Designing a nanobody against the cell wall protein PhiA

The target is the cell wall protein PhiA from Aureobasidium: MKTTTIFTALAAALPAFAAPHARSTGDSFGGLAINSGSPIHLSAINANGNSFWLNKKTSSYCPNTTVTSCPDGKYTYFTGGNDTLSLNVEVPGGQRVYVAQDGSLGFTIPHGSVSGSQNVSYTGFNLRDSGIHLQFKGADWIAVPIGSAYKVFAAAAENAPKNGTGFSFRVGSVDATFGAWEYL

The starting nanobody, numbered sequentially rather than by an antibody scheme: QVQLQESGGGLVQPGGSLRLSCAASGFTFSRYVMGWFRQAPGKEREFVAASAQSFDATNYADSVKGRFTISTDNAKNTVYLQMNSLNSGDTAVYYCAAVDPGLARFDEGSPENYWGQGTQVTVSS

Predicted starting complex, target first:
Amino acid sequence: MKTTTIFTALAAALPAFAAPHARSTGDSFGGLAINSGSPIHLSAINANGNSFWLNKKTSSYCPNTTVTSCPDGKYTYFTGGNDTLSLNVEVPGGQRVYVAQDGSLGFTIPHGSVSGSQNVSYTGFNLRDSGIHLQFKGADWIAVPIGSAYKVFAAAAENAPKNGTGFSFRVGSVDATFGAWEYL
Amino acid sequence: QVQLQESGGGLVQPGGSLRLSCAASGFTFSRYVMGWFRQAPGKEREFVAASAQSFDATNYADSVKGRFTISTDNAKNTVYLQMNSLNSGDTAVYYCAAVDPGLARFDEGSPENYWGQGTQVTVSS
């Protein structure tokens, strides 16, 4: 009796998922700047002041009086990378990532959107190279020094700075949880 | 408490090899940038190699590229430094270090790093 005919195909089957480390759009991840030989290599990409930075600590908020348990908030975590990108937060309304008119990488307040008079991009964020790099419109990133930190810009932006240091956004998977209640 | 313990140092002849180990505890090993610094007598501590395991990324000082290889074993929470083709310029105390990349850059050797106690490597005939 070959009642197993269907079963054997099933056991091997879900090979449509095949890659043991294939990423999905729901996965949480952090980012490091990759530019071997530069001062920004292996620097974390951190949310702070509605912008993104290297060599500046993540800024986050926990409403301790109304929320009994918040994520650590020391780490900047993302989700998405299938055309759109968000910060991985618990706060209702979420926080979307965008490229601003000046080319800088920014994020919204919860429920927020940028005014229609400003031309920002919420789309064009895609994971590449089997999910290990994040790009915007097929291009990498630019770090511009401001004090001891570097502000992050998208190289593909029309008004991107011309004299910063280029880098690849290397993705690192993070198990399971939100990065913060809200990034500031 | 974060703890880092180096081992594997010793005396070696020029052209020889050593493998350093650093056992780590007290944190999520794979999230940190881990690696090695060294300090020769009378000199400042200098960056040698770093590994960001979760990001599949490494960095090496120019003086050791092609001769040294950093690797990790997540099951043992251990980072290794394979040192080949050693010369007298490699004589130093080697320190294991770890940094949360969200707080500081590894190769700056900042106060944000956790540090091991060091292991001596001496290259002499």

All structures and binding outcomes described here are computational predictions, not measurements.

Step 1. The binder receives V33I in CDR1 and P101I in CDR3, and predicted affinity increases greatly. Residue 33 only grazes the target's Leu42 before and after. Pro101 rested against the target's Leu32, whereas Ile101 lightly touches Leu32 and Ala44. Elsewhere, binder Arg31 gains a salt bridge to target Asp72, and binder Arg105 loses a hydrogen bond to the backbone of target Pro39. Isoleucine may suit these nonpolar neighbours, but such light contacts hardly explain the gain. This design becomes the current lead.

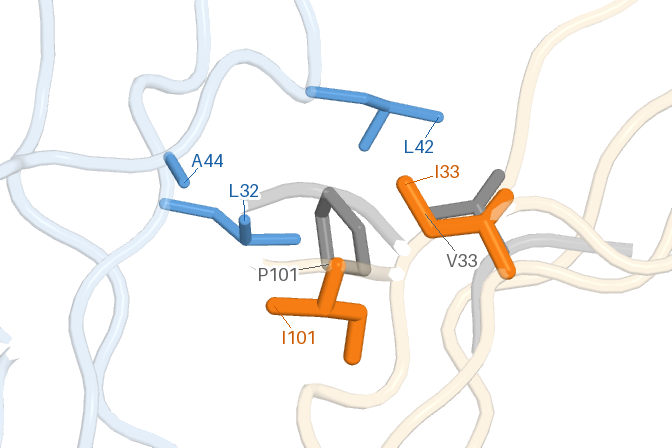
P101I and V33I with target Leu32, Leu42 and Ala44; old side chains are gray, new ones orange and target residues blue. In every panel, a dashed line is a polar contact in that particular model; the discussion ignores those that don't recur across predictions.

Step 2. Pairing R31Y in CDR1 with F55K in CDR2 is predicted to be very harmful, and no reliable pose emerges. Arg31 had paired with the target's Asp72 and leaned on its Tyr75. Phe55 had covered the target's Gly30, Gly31, Leu32, Arg170, Val171 and Gly172. Glycines leave a strand's backbone exposed, offering a flat surface that plausibly suits a ring better than a charged lysine. Both swaps are dropped.

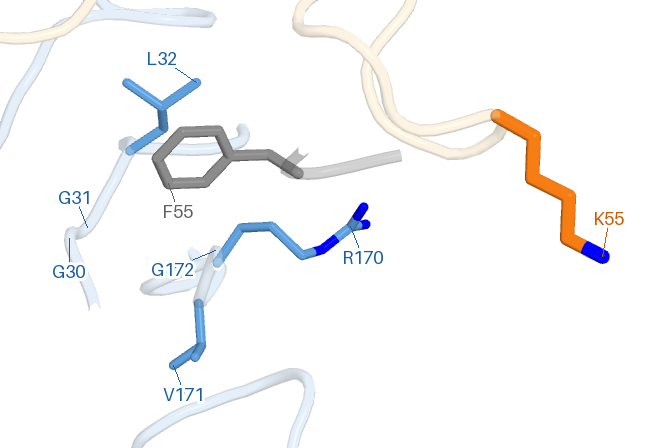
F55K, laid onto the earlier pose, with target Gly30 to Leu32 and Arg170 to Gly172.

Step 3. With I33A and D56G, the latter in CDR2, predicted affinity decreases. Ala33 gives up the light touch on target Leu42, while Gly56 keeps the backbone hydrogen bond to target Arg170. Binder Leu103 gains contact with target Lys74. Lost nonpolar bulk or a more flexible loop could be responsible, and the current lead stands.

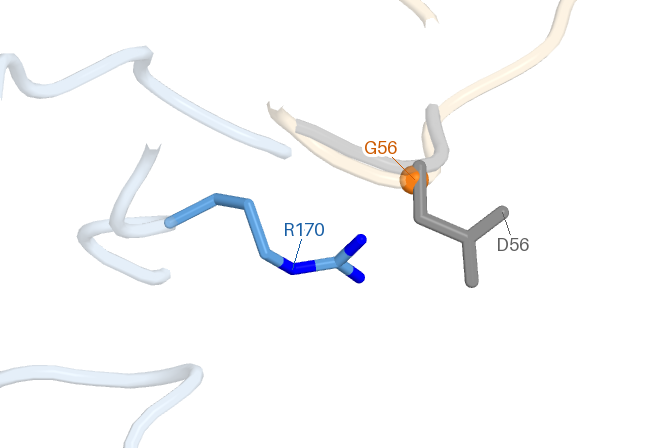
D56G beside target Arg170.

Step 4. N59H in CDR2 and F106Y in CDR3 are predicted to be harmless, with no real gain. His59 retains the contact with target His41 and adds Leu42, which the previously unengaged position 106 now also reaches. Binder Gly102 loses its backbone hydrogen bond to target Asn46. Extra packing on Leu42 seems to bring little, and neither swap is kept.

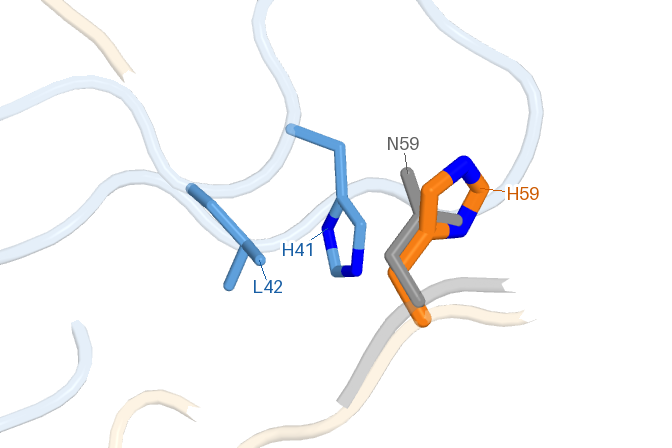
N59H with target His41 and Leu42.

Step 5. Predicted affinity decreases when S54D in CDR2 joins A104I in CDR3. Like the serine, Asp54 skims the target's Val171, Gly172 and Ser173, and like the alanine, Ile104 sits against target Asn55. The pose shifts, however. An unpaired charge or a bulky branched side chain may fit poorly, though the contacts do not settle the cause. The pair is discarded.

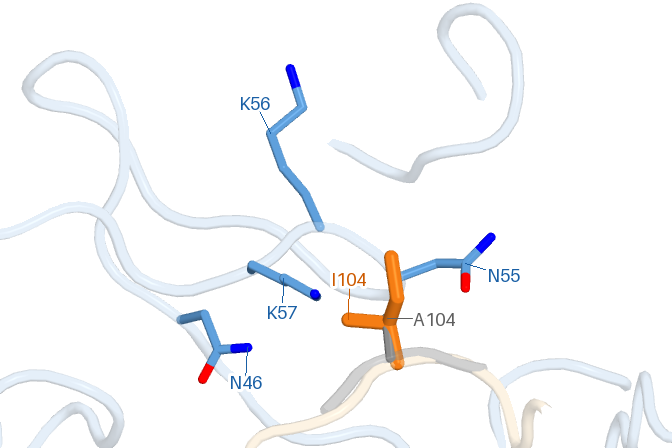
A104I, with the old binder laid onto the new pose, beside target Asn46, Asn55, Lys56 and Lys57.

Step 6. The CDR3 swaps D100L and A104Y are predicted to be strongly harmful. Asp100 formed a salt bridge with the target's Lys74 and a hydrogen bond with its Tyr75; leucine can make neither and keeps only the packing on Tyr75. Tyr104 loses alanine's contact with target Asn55, and the binder moves. The lost polar bonds are a likely cost, perhaps compounded by bulk at 104. The current lead is unchanged.

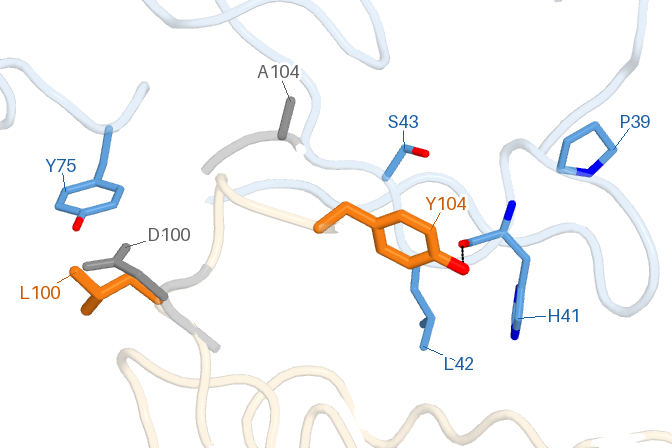
A104Y and D100L, with the old binder laid onto the new pose, beside target Pro39, His41, Leu42, Ser43 and Tyr75.

Step 7. After A57G in CDR2 and I101W, predicted affinity decreases sharply. Gly57 still brushes target Arg170 but leaves Ile34 and Leu42. Trp101 trades light contact with target Leu32 and Ala44 for packing against Gly30, Tyr75 and Tyr77. In the shifted pose, binder Arg105 engages target Pro39 and Ser43, while binder Thr58 loses its backbone hydrogen bond to target His41. The large ring may find its partners only by displacing the binder. Neither swap survives.

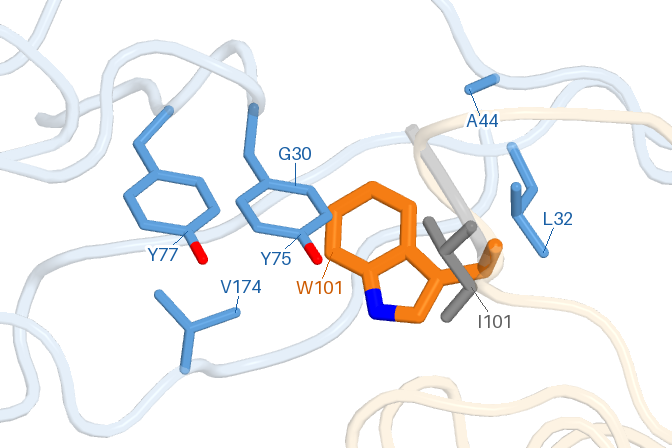
I101W with target Gly30, Leu32, Ala44, Tyr75, Tyr77 and Val174.

Step 8. R31N, together with R105K in CDR3, is predicted to be helpful. Asn31 surrenders the salt bridge to target Asp72, but stays against Tyr75 and hydrogen-bonds to Tyr77. Lys105 settles onto target Asn55, which the arginine only grazed. Binder Gly102 loses its backbone bond to target Asn46. The shorter side chains may fit these polar surfaces more closely, although their contributions cannot be separated. Both enter the current lead.

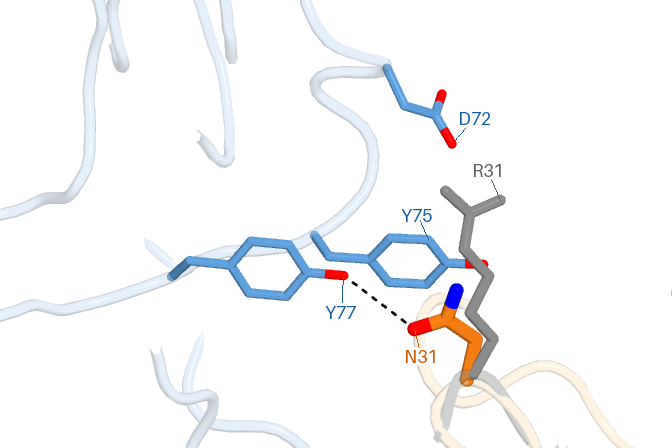
R31N with target Asp72, Tyr75 and Tyr77.

Step 9. For F55L and D56W, predicted affinity decreases steeply, leaving no dependable pose. Phe55 had spanned the target's glycine-bearing strands, and both original residues made backbone hydrogen bonds to target Arg170. Leucine is nonpolar but lacks a flat face, and tryptophan may crowd the neighbouring position. The variant is set aside.

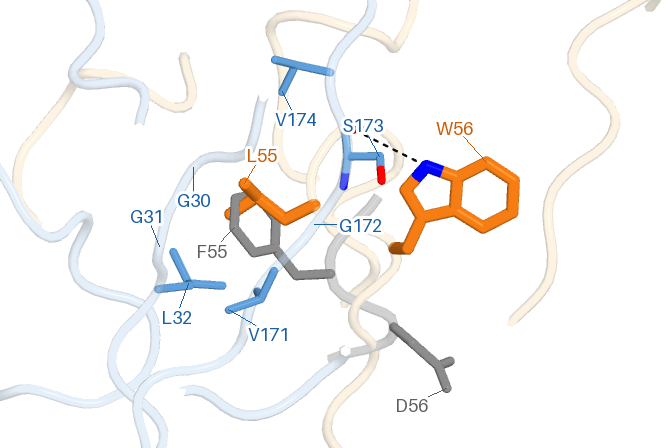
F55L and D56W with target Gly30 to Leu32 and Val171 to Val174.

Step 10. The CDR3 pair G102A and A104N leaves predicted affinity about level. Ala102 presses on the target's Lys74 and Tyr75, which glycine only brushed. Asn104 adds a hydrogen bond to target Asn55 but no longer packs against Lys56. A compact polar residue thus appears tolerable at 104. The current lead remains.

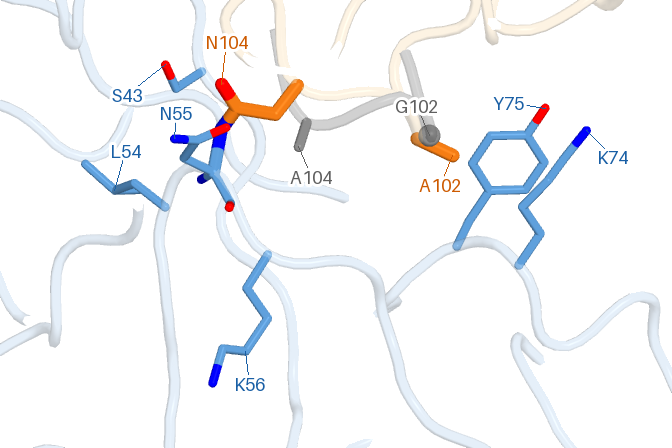
A104N and G102A with target Ser43, Leu54, Asn55, Lys56, Lys74 and Tyr75.

Step 11. G102A returns with D107E, also in CDR3, and the combination is predicted to be harmless. The added methyl group again meets target Lys74 and Tyr75, while neither acid at 107 holds a steady target contact. With no benefit, nothing is carried forward.

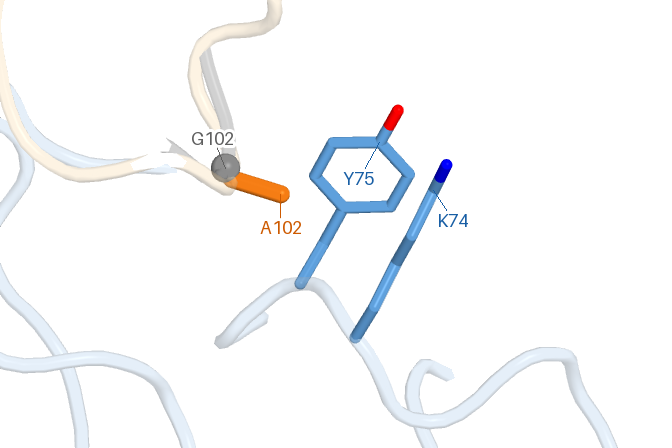
G102A with target Lys74 and Tyr75.

Step 12. The CDR2 swaps A52D and F55R are predicted to be severely harmful, and the binder cannot be placed with confidence. Ala52 lay lightly against the target's Leu32, which Phe55 also covered. The swaps probably force charges onto a largely nonpolar patch, and Arg55 might also be repelled by target Arg170. Both are rejected.

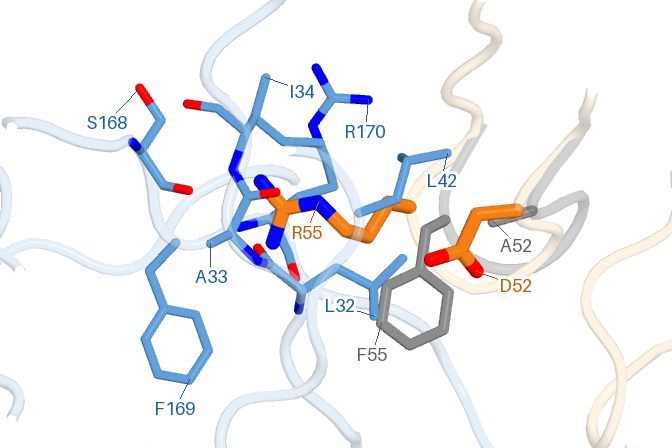
F55R and A52D, laid onto the earlier pose, with target Leu32 to Ile34, Leu42 and Ser168 to Arg170.

Step 13. Combining G102A with N113D in CDR3 makes little difference to predicted affinity. Ala102 contacts target Lys74 and Tyr75 and restores the backbone hydrogen bond to Asn46, and binder Leu103 gains contact with target Lys57. Position 113 has no steady partner either way. Alanine at 102 looks neutral in each pairing, and the current lead holds.

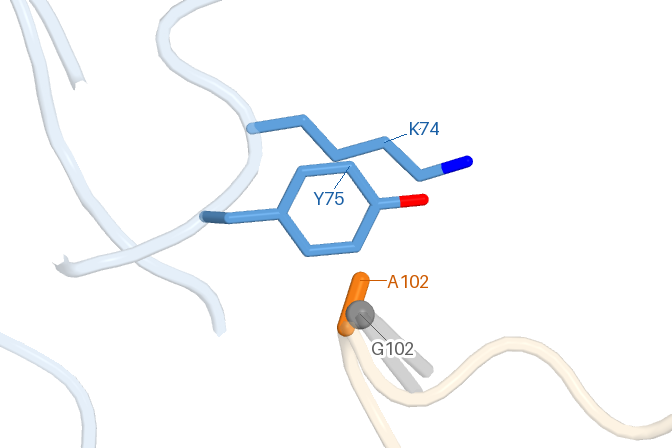
G102A beside target Lys74 and Tyr75.

Step 14. S54M with F55I is predicted to be harmful. Met54 forfeits serine's backbone hydrogen bond to target Arg23 but spreads over Gly30, Gly31, Leu32, Gly172 and Val174. Ile55 retains only target Leu32 and Arg170, including the backbone bond. Binder Ile101 gains target Tyr75, but binder Asp56 and Thr58 lose their backbone bonds to target Arg170 and His41. Methionine may partly replace the missing ring without holding the loop as well. The swaps are not retained.

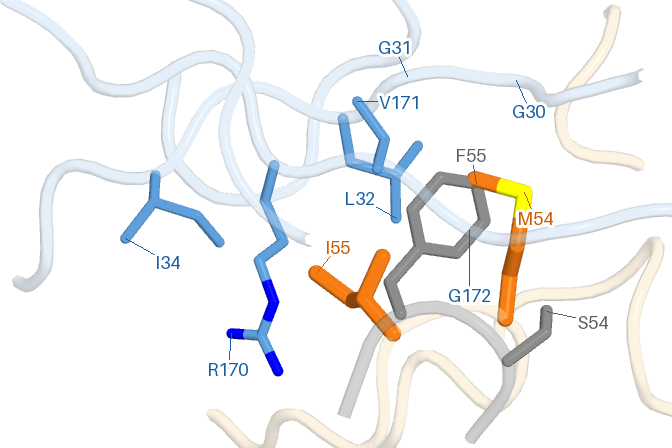
F55I and S54M with target Gly30 to Leu32, Ile34 and Arg170 to Gly172.

Step 15. With T28R in CDR1 and F55T, predicted affinity decreases greatly. Arg28 turns a slight touch on target Asp175 into a salt bridge. Thr55 keeps target Leu32 and Arg170 but leaves the glycines and Val171. Binder Ser54 engages target Gly172 and Ser173, and binder Ile101 meets target Tyr75, while binder Asp56 loses its bond to target Arg170. The new contacts apparently cannot offset losing the ring, so the current lead stays.

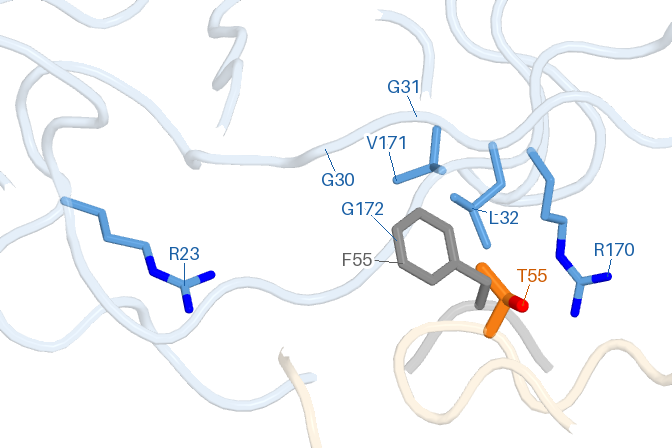
F55T with target Arg23, Gly30 to Leu32 and Arg170 to Gly172.

The best design is that of step 8, carrying R31N, V33I, P101I and R105K. Its predicted affinity is far above that of the start, and its modelled interface is moderately confident.

Its sequence is: QVQLQESGGGLVQPGGSLRLSCAASGFTFSNYIMGWFRQAPGKEREFVAASAQSFDATNYADSVKGRFTISTDNAKNTVYLQMNSLNSGDTAVYYCAAVDIGLAKFDEGSPENYWGQGTQVTVSS

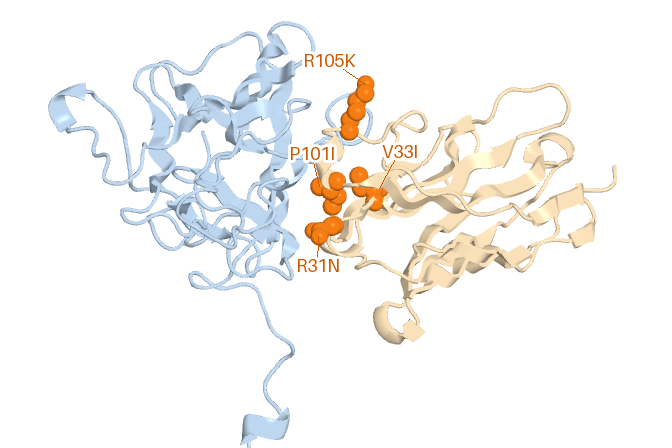
The final complex, with the target pale blue, the binder pale orange and side chains differing from the start as orange spheres.

Against PhiA, the predictions favor a flat aromatic side chain at binder position 55, lying across target Gly30 to Leu32 and Arg170 to Gly172. Every variant lacking Phe55 fares worse, though each carries a second swap. Around it, binder Ser54, Asp56 and Thr58 make backbone hydrogen bonds to target Arg23, Arg170 and His41. The target's Lys74, Tyr75 and Tyr77 appear to want an acid at binder position 100 and a short amide at 31. The favored design also has medium nonpolar residues at 33 and 101, and a small residue at 104 with lysine at 105 against target Asn55. The predictions argue against charges at 52, 54 and 55, bulk at 104, and tryptophan or glycine substitutions at 56 and 57 of the kinds tried, as well as tryptophan at 101, all judged from paired swaps. Added contacts bring no predicted benefit when the central ones are lost.